The target is a DUF3168 domain-containing protein.

Target sequence: MSSSPDIIKDASDALKPISDRKIIVMQGWYDKNIHDKHVTLWDLGENDENYSDDDAEGVTLSVQVTIFSESDEVELAREIKSLMKANDFSFDGRNGDDSKPEDGIYMKAQRFSKFYETEE

Starting minibinder sequence: PSLEEILDDIELNYRIMLAAFLKFARQRVREGRGQSRAEVIRSIQRLLRQYQRAFERVLARYLAEQ

Folding the sequences together gives this model.
């Protein structure tokens, strides 16, 4: 019996290969005290785009997966995209690389969505 | 952490959230060439609400953990 949808748990599970090699994957904000790269998960809630699909006996939820690093993490971003897609997430787009001039940190954000079917 | 440090963290993460929203909003503008201006603006408004709700949830969690 599945519990109610938990996109943060599902995303964390999908990204286990990353956390298994000791890259921090966490729900929350950017953590300035982490001086290595880290990955954050933001629960974006119901996807307000494409409502017609949500009435097909379920709901589409969205999550943002963001890499914060002193380096441009192109390969990690590709791995994240591959892992999420292998776990039934759809890729919804990527904002570009950002650095915050004061911090020298690159931010690479990707959006994903997953359809959760209503259980009967 | 001090209360001032907590406020600094909130400010920083608000700016980060705004940057993400704006980058995805710009993407909606670029991809909306076949849509009316009003349709694109409505899409951006929906995106804004999504990010506002997300920020409120993450902020509430952060404050509860302090």
């Amino acid at each position: 019996m599945s519990s109610s949808p938990d996109i943060i748990k599902d995303a964390s599970d999908a990204l286990k290969p990353i956390s298994d090699r000791k890259i921090i994957v966490m729900q929350g904000w950017y953590d300035k005290n982490i001086h290595d790269k880290h990955v954050t998960l933001w629960d974006l809630g119901e996807n307000d785009e494409n409502y017609s699909d949500d009435d097909a006996e379920g709901v589409t939820l969205s999550v943002q997966v963001t890499i914060f690093s002193e380096s441009d993490e192109v390969e990690l971003a590709r791995e994240i995209k591959s892992l999420m897609k292998a776990n039934d997430f759809s890729f919804d787009g990527r904002n570009g690389d950002d650095s915050k001039p004061e911090d020298g940190i690159y931010m690479k954000a990707q959006r994903f969505s997953k359809f959760y079917e209503t259980e009967e | 952490p001090s209360l001032e440090e907590i406020l600094d963290d909130i400010e920083l993460n608000y700016r980060i959230m705004l940057a993400a929203f704006l980058k995805f909003a710009r993407q909606r503008v670029r991809e909306g060439r076949g849509q009316s201006r009003a349709e694109v603006i409505r899409s951006i408004q929906r995106l804004l609400r999504q990010y506002q709700r997300a920020f409120e949830r993450v902020l509430a969690r952060y404050l509860a953990e302090q």

All structures and outcomes described here are model predictions, untested by experiment.

Round 1 introduces Phe24→Gly + Arg57→Pro into the binder. Phe24, in helix 1, lies against a target patch including Asn95, Ala109 and Arg111, while Arg57, in helix 2, hydrogen-bonds to the backbone of target Asp43. The variant ranks lower than the starting design, which remains the current lead. Gly24 only grazes the patch and Pro57 makes no lasting contact. Both residues also tend to destabilize helices, so either could be responsible.

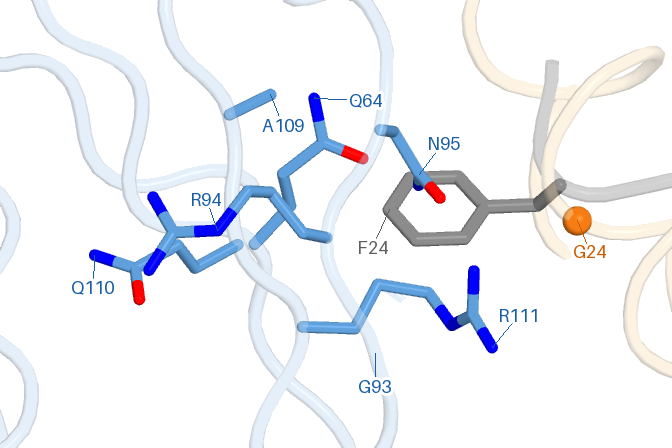
Phe24→Gly beside target Asn95, Ala109 and Arg111, with the old side chain in gray, the new residue in orange and target residues in blue. Dashes in these pictures mark polar contacts in a single prediction; the discussion ignores those that don't recur across predictions.

Round 2 tests Asn13→Phe + Tyr62→Met. Both original residues touch target Trp29, and Asn13 also hydrogen-bonds to the backbone of target Tyr30. The pair is predicted to impair binding. Phe13 still meets the tryptophan but cannot form the hydrogen bond, and Met62 disengages. Either loss may account for the decline.

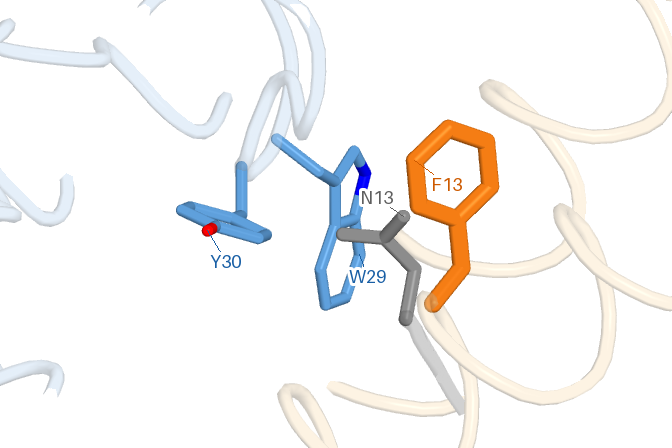
Asn13→Phe beside target Trp29 and Tyr30.

In round 3, Asp9→Pro + Leu12→Ala replaces two helix 1 residues, one salt-bridged to target Lys32 and the other resting on target Tyr30. By the model, this design is less likely to bind. Pro9 touches target Trp29, but both original interactions disappear, and proline may also distort the helix.

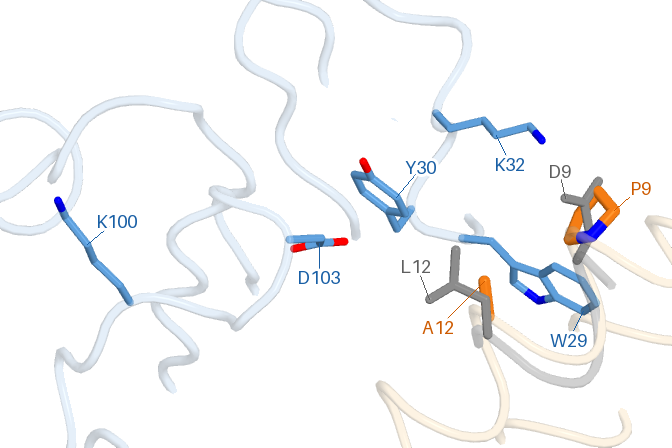
Asp9→Pro + Leu12→Ala near target Trp29, Tyr30 and Lys32.

Round 4 applies Leu47→Gln + Gln50→Glu to helix 2. Leu47 grazes target Arg111, and Gln50 hydrogen-bonds to that arginine and to the backbone of target Leu44. The design ranks far lower, and the model cannot place it reliably on the target. Glutamate lacks the amide's hydrogen-bond donor and may be repelled by nearby target carboxylates, although losing the leucine could matter too.

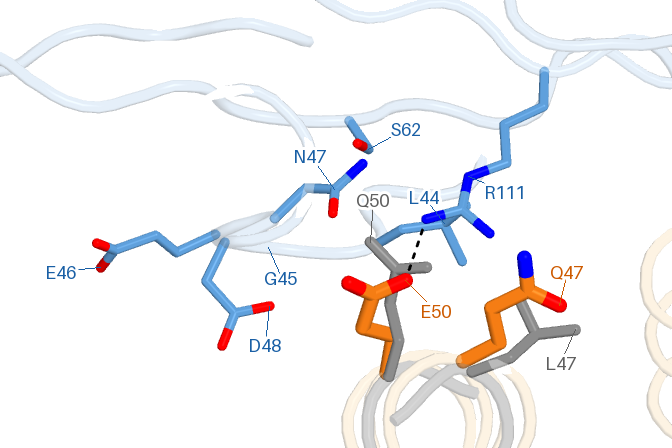
Leu47→Gln + Gln50→Glu with target Leu44, Glu46, Asp48 and Arg111.

Round 5 combines Asn13→Gln + Gln50→Arg, changing residues that hydrogen-bond to the target backbone at Tyr30 and Leu44, respectively. Predicted binding is severely impaired. No dependable binding arrangement emerges, so contacts cannot show whether the longer amide, the added charge or both are responsible.

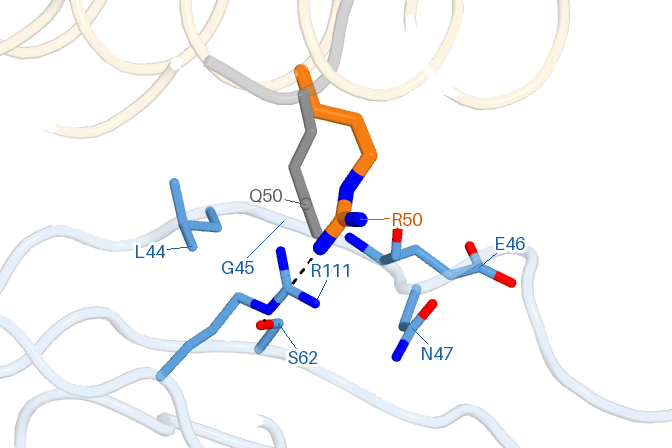
Gln50→Arg with target Leu44, Gly45, Glu46 and Arg111.

Round 6 makes Ala20→Met + Glu31→Arg in helix 1. Ala20 scarcely reaches target Gln64, Asn95 and Met107, and Glu31 has no persistent partner. This variant ranks higher and becomes the current lead. Met20 settles against target Thr66 and Met107, while Arg31 brushes target Asp92. Methionine plausibly fills space that alanine leaves empty, and arginine may suit the acidic surroundings, but their contributions are not separated.

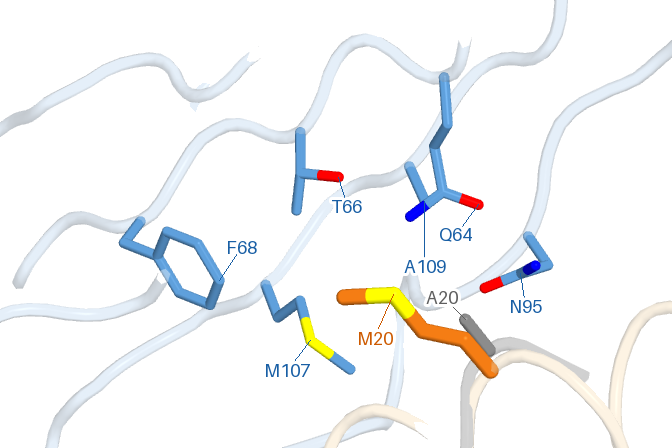
Ala20→Met among target Thr66, Phe68, Asn95 and Met107.

Round 7 adds Ile16→Phe + Gln50→Arg to this lead. Ile16, in helix 1, sits among target Tyr30, Phe68, Pro101 and Met107, and Gln50 contacts target Leu44, Glu46 and Arg111. The model rates the variant far less likely to bind. Its placement is uncertain, leaving no contacts to interpret. As in round 5, Arg50 lies one helical turn from binder Arg46, a pairing of like charges that may be unfavorable.

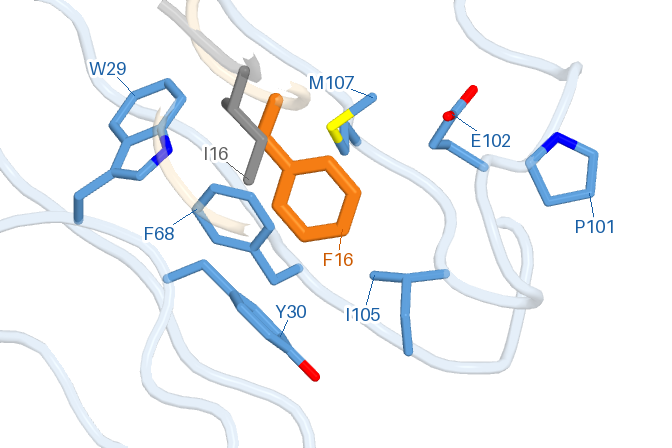
Ile16→Phe with target Tyr30, Phe68, Pro101 and Met107.

Round 8 examines Ser43→Arg + Arg46→Lys in helix 2. Ser43 hydrogen-bonds to target Glu49, and Arg46 forms salt bridges with target Asp48 and Glu49. The ranking is essentially unchanged, and the current lead is retained. Arg43 meets target Tyr51, Lys46 touches target Asp48 without a salt bridge, and binder Arg31 now pairs with target Glu49. Gains and losses appear to cancel.

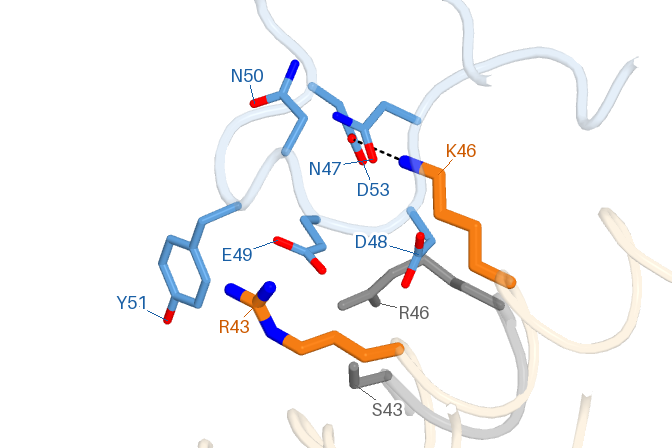
Ser43→Arg + Arg46→Lys near target Asp48, Glu49 and Tyr51.

Round 9 tests Lys23→Tyr + Gln50→His. Lys23, in helix 1, touches target Asn95 and forms a salt bridge with target Asp98, while Gln50 links the target's Glu46 backbone and Arg111. The result ranks far below the current lead. Tyr23 engages target Arg94 and Asn95, and His50 bonds to the target backbone at Leu44 and Glu46. However, the salt bridge is gone, as are the hydrogen bonds from binder positions 50 and 51 to target Arg111, which may outweigh these gains.

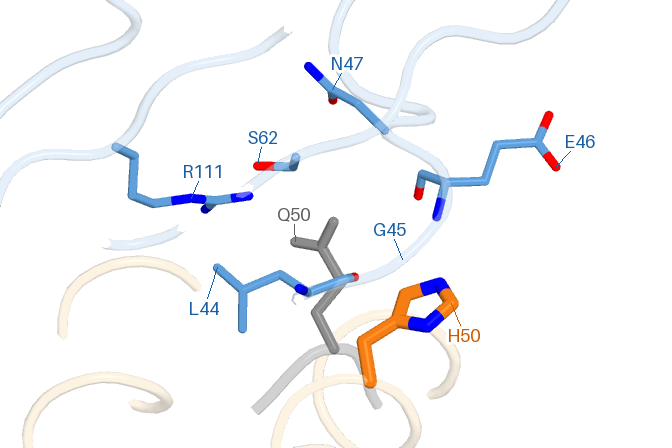
Gln50→His beside target Leu44, Glu46 and Arg111.

In round 10, Arg46→Lys + Phe55→Asn alters the partner of target Asp48 and Glu49 and a helix 2 ring lying against target Trp29 and Trp42. The substitutions are predicted to impair binding greatly, and the model finds no convincing complex. Because Lys46 is tolerated in round 8, the likelier cause is placing a small polar residue where a phenyl ring covers two tryptophans.

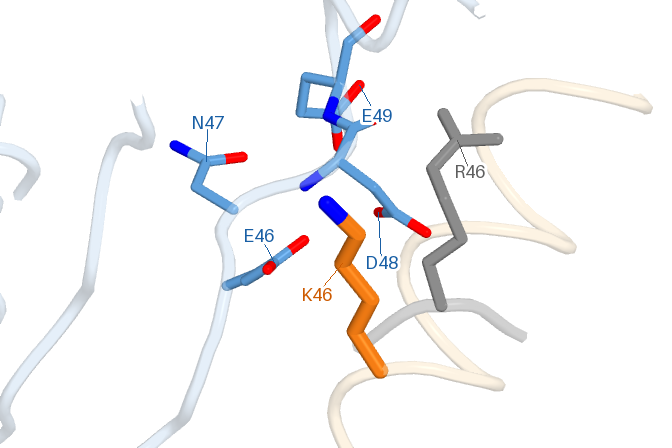
Arg46→Lys, superimposed on the earlier design's pose, near target Asp48 and Glu49.

Round 11 pairs Ile16→Phe + Val58→Gln. Ile16 occupies the patch around target Tyr30, Phe68 and Met107, and Val58, in helix 2, touches target Gly28, Trp29 and Trp42. By the model, the design is more likely to bind, and it becomes the current lead. Phe16 retains those three neighbors and reaches target Glu102 and Ile105, while Gln58 keeps valine's contacts and adds a hydrogen bond to the backbone of target Gly28. Fuller aromatic packing and the new bond may both help. Phe16 is evidently acceptable here, which points toward Arg50 as the difficulty in round 7.

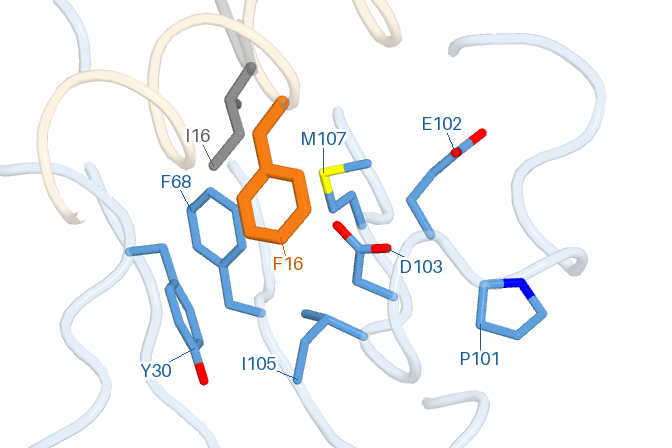
Ile16→Phe among target Tyr30, Phe68, Glu102, Ile105 and Met107.

Round 12 introduces Arg46→Tyr + Gln50→Arg. In the current lead, Arg46 pairs with target Glu49, and Gln50 touches target Leu44 and hydrogen-bonds to target Arg111. Predicted binding improves, and both substitutions are carried forward. Tyr46 hydrogen-bonds to target Asn47 and the backbone of target Asp48, while Arg50 bonds to the target backbone at Leu44 and Gly45. Both earlier Arg50 variants retain Arg46, so removing that neighboring charge may free the new arginine to engage the backbone carbonyls. This remains an inference, since the binder also now carries Gln58.

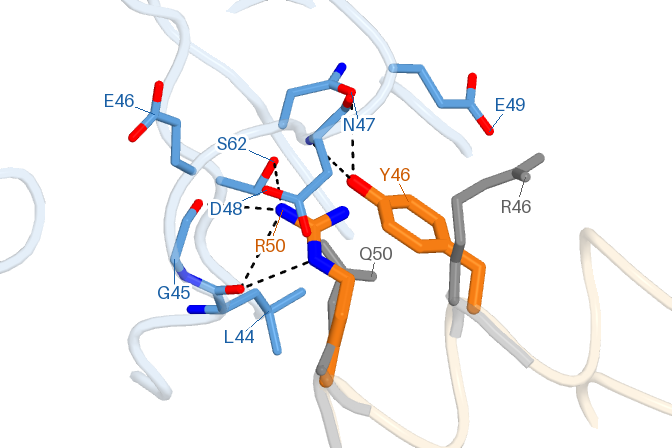
Arg46→Tyr + Gln50→Arg along target Leu44, Gly45, Asn47 and Asp48.

Round 13 applies Lys23→Gln + Gly32→Ser to helix 1. Lys23 now hydrogen-bonds to the backbone of a target loop at Gly96, Asp97 and Lys100, whereas Gly32 has no regular contact. The variant ranks lower. Gln23 shifts to target Asn95, Ser32 stays unengaged, and binder Arg30 loses its salt bridge to target Asp97. Lysine's reach and charge probably suit this acidic loop better, though an effect of Ser32 is not excluded.

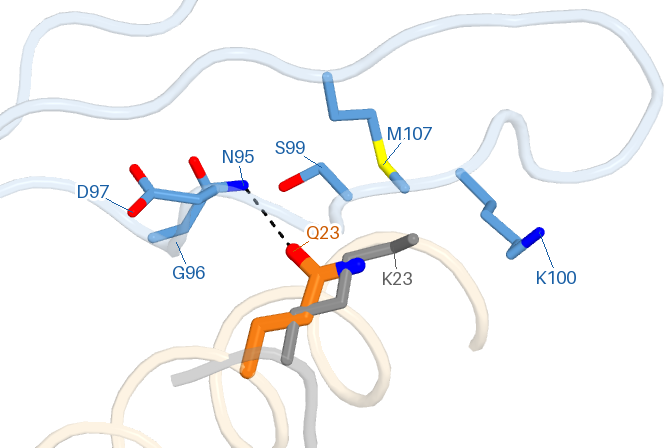
Lys23→Gln beside target Asn95, Gly96, Asp97 and Lys100.

Round 14 tests Tyr46→Asn + Gln58→Met. Tyr46 bonds to target Asn47 and Asp48, and Gln58 rests against target Gly28 and Trp29. The model judges binding much less likely. Asn46 seems too short to keep the hydrogen bonds, Met58 retains only the tryptophan contact, and binder Arg50 loses its bond to target Gly45. Helix 2 may therefore be loosened at both sites.

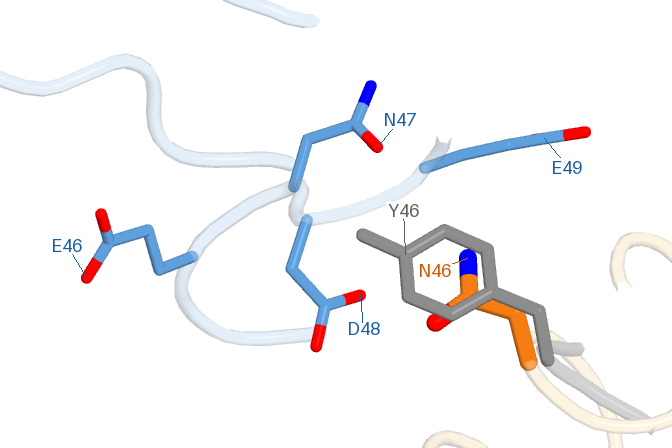
Tyr46→Asn near target Asn47, Asp48 and Glu49.

In round 15, Ala19→Met + Arg61→Lys changes a helix 1 contact with target Glu102 and a helix 2 contact with target Gln27. A large impairment of binding is predicted. Met19 reaches target Met107, while binder Met20 loses both that contact and its backbone hydrogen bond to target Asn95. Lys61 only skims target Gln27. The added methionine may displace its neighbor, but the weaker contact at position 61 could also contribute.

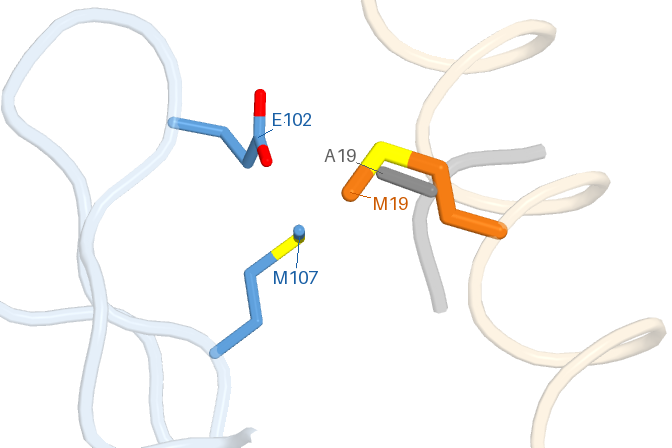
Ala19→Met beside target Glu102 and Met107.

Round 16 makes Leu12→Gly + Leu59→Tyr, replacing leucines that lie against target Tyr30 and Trp29, respectively. The design falls far in the ranking and has no well-defined position on the target. Glycine removes a nonpolar side chain and may weaken helix 1, while tyrosine may crowd the tryptophan, but no reliable contacts are available to check either idea.

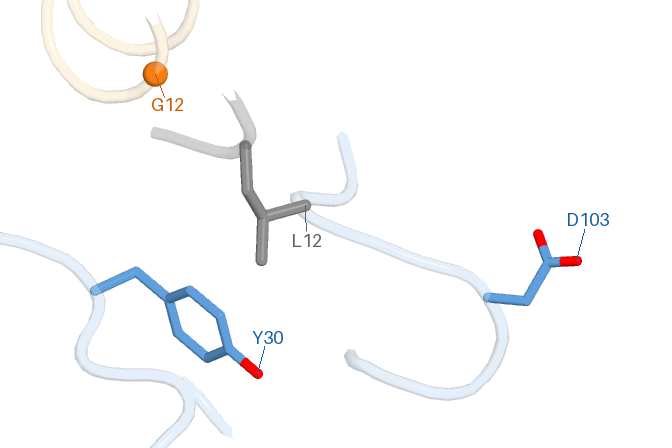
Leu12→Gly with target Tyr30 and Asp103.

Round 17 combines Leu47→Asp + Phe55→His. Leu47 lies against target Arg111, and Phe55 against target Trp29. By the model, this variant is far less likely to bind than the current lead. Asp47 gains a salt bridge with the arginine, but His55 leaves target Trp29 and merely grazes target Trp42, and binder Asn13 loses its hold on target Tyr30. Together with rounds 4 and 10, this suggests a preference for nonpolar residues at 47 and 55, although neither position is changed alone.

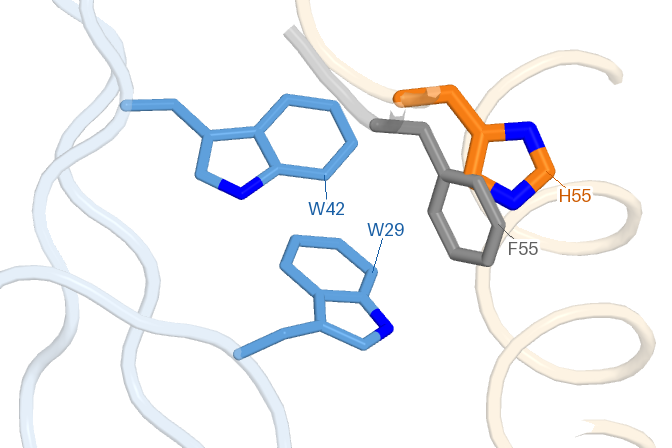
Phe55→His beside target Trp29 and Trp42.

The best design is the lead from round 12, which carries Ile16→Phe + Ala20→Met + Glu31→Arg + Arg46→Tyr + Gln50→Arg + Val58→Gln. It ranks far higher than the starting design, and its interface is predicted with confidence.

Final sequence: PSLEEILDDIELNYRFMLAMFLKFARQRVRRGRGQSRAEVIRSIQYLLRRYQRAFERQLARYLAEQ

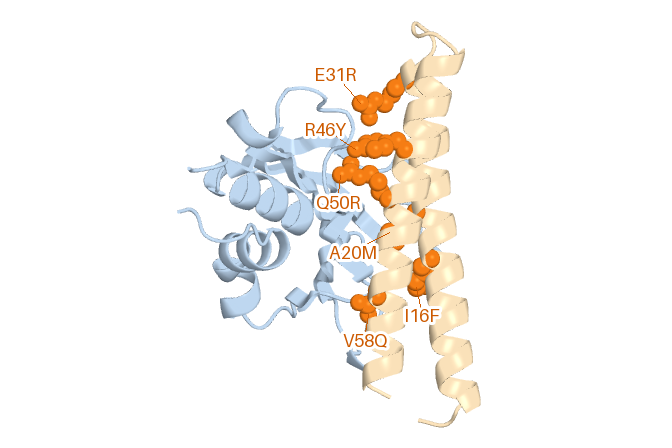
The final complex, with the target in pale blue, the binder in pale orange and side chains that differ from the start as orange spheres.

The predictions favor a binder that covers the target's exposed aromatic and nonpolar residues with both helices. On helix 1, this means leucine at 12 and phenylalanine at 16 against target Tyr30, with the latter also reaching target Phe68, and methionine at 20 against target Met107. On helix 2, Phe55, Leu59 and Tyr62 surround target Trp29, and glutamine fits beside them at 58. Binder Met17 and Tyr51 cover target Trp42 but are never varied, while binder Phe24 and Leu47 offer nonpolar surfaces to target Arg111.

Around this core, the predictions favor hydrogen-bond donors that reach the target backbone: Asn13, Lys23, and Tyr46 together with Arg50. Complementary charges accompany them, with binder Asp9 facing target Lys32 and binder Arg15 and Arg30 facing target Asp103 and Asp97. The model disfavors designs with glycine or proline at helical contact sites, polar replacements at 47 and 55, added bulk at 19, larger residues at 13, or arginine at both 46 and 50. Because every round changes two residues, these preferences are best supported as combinations.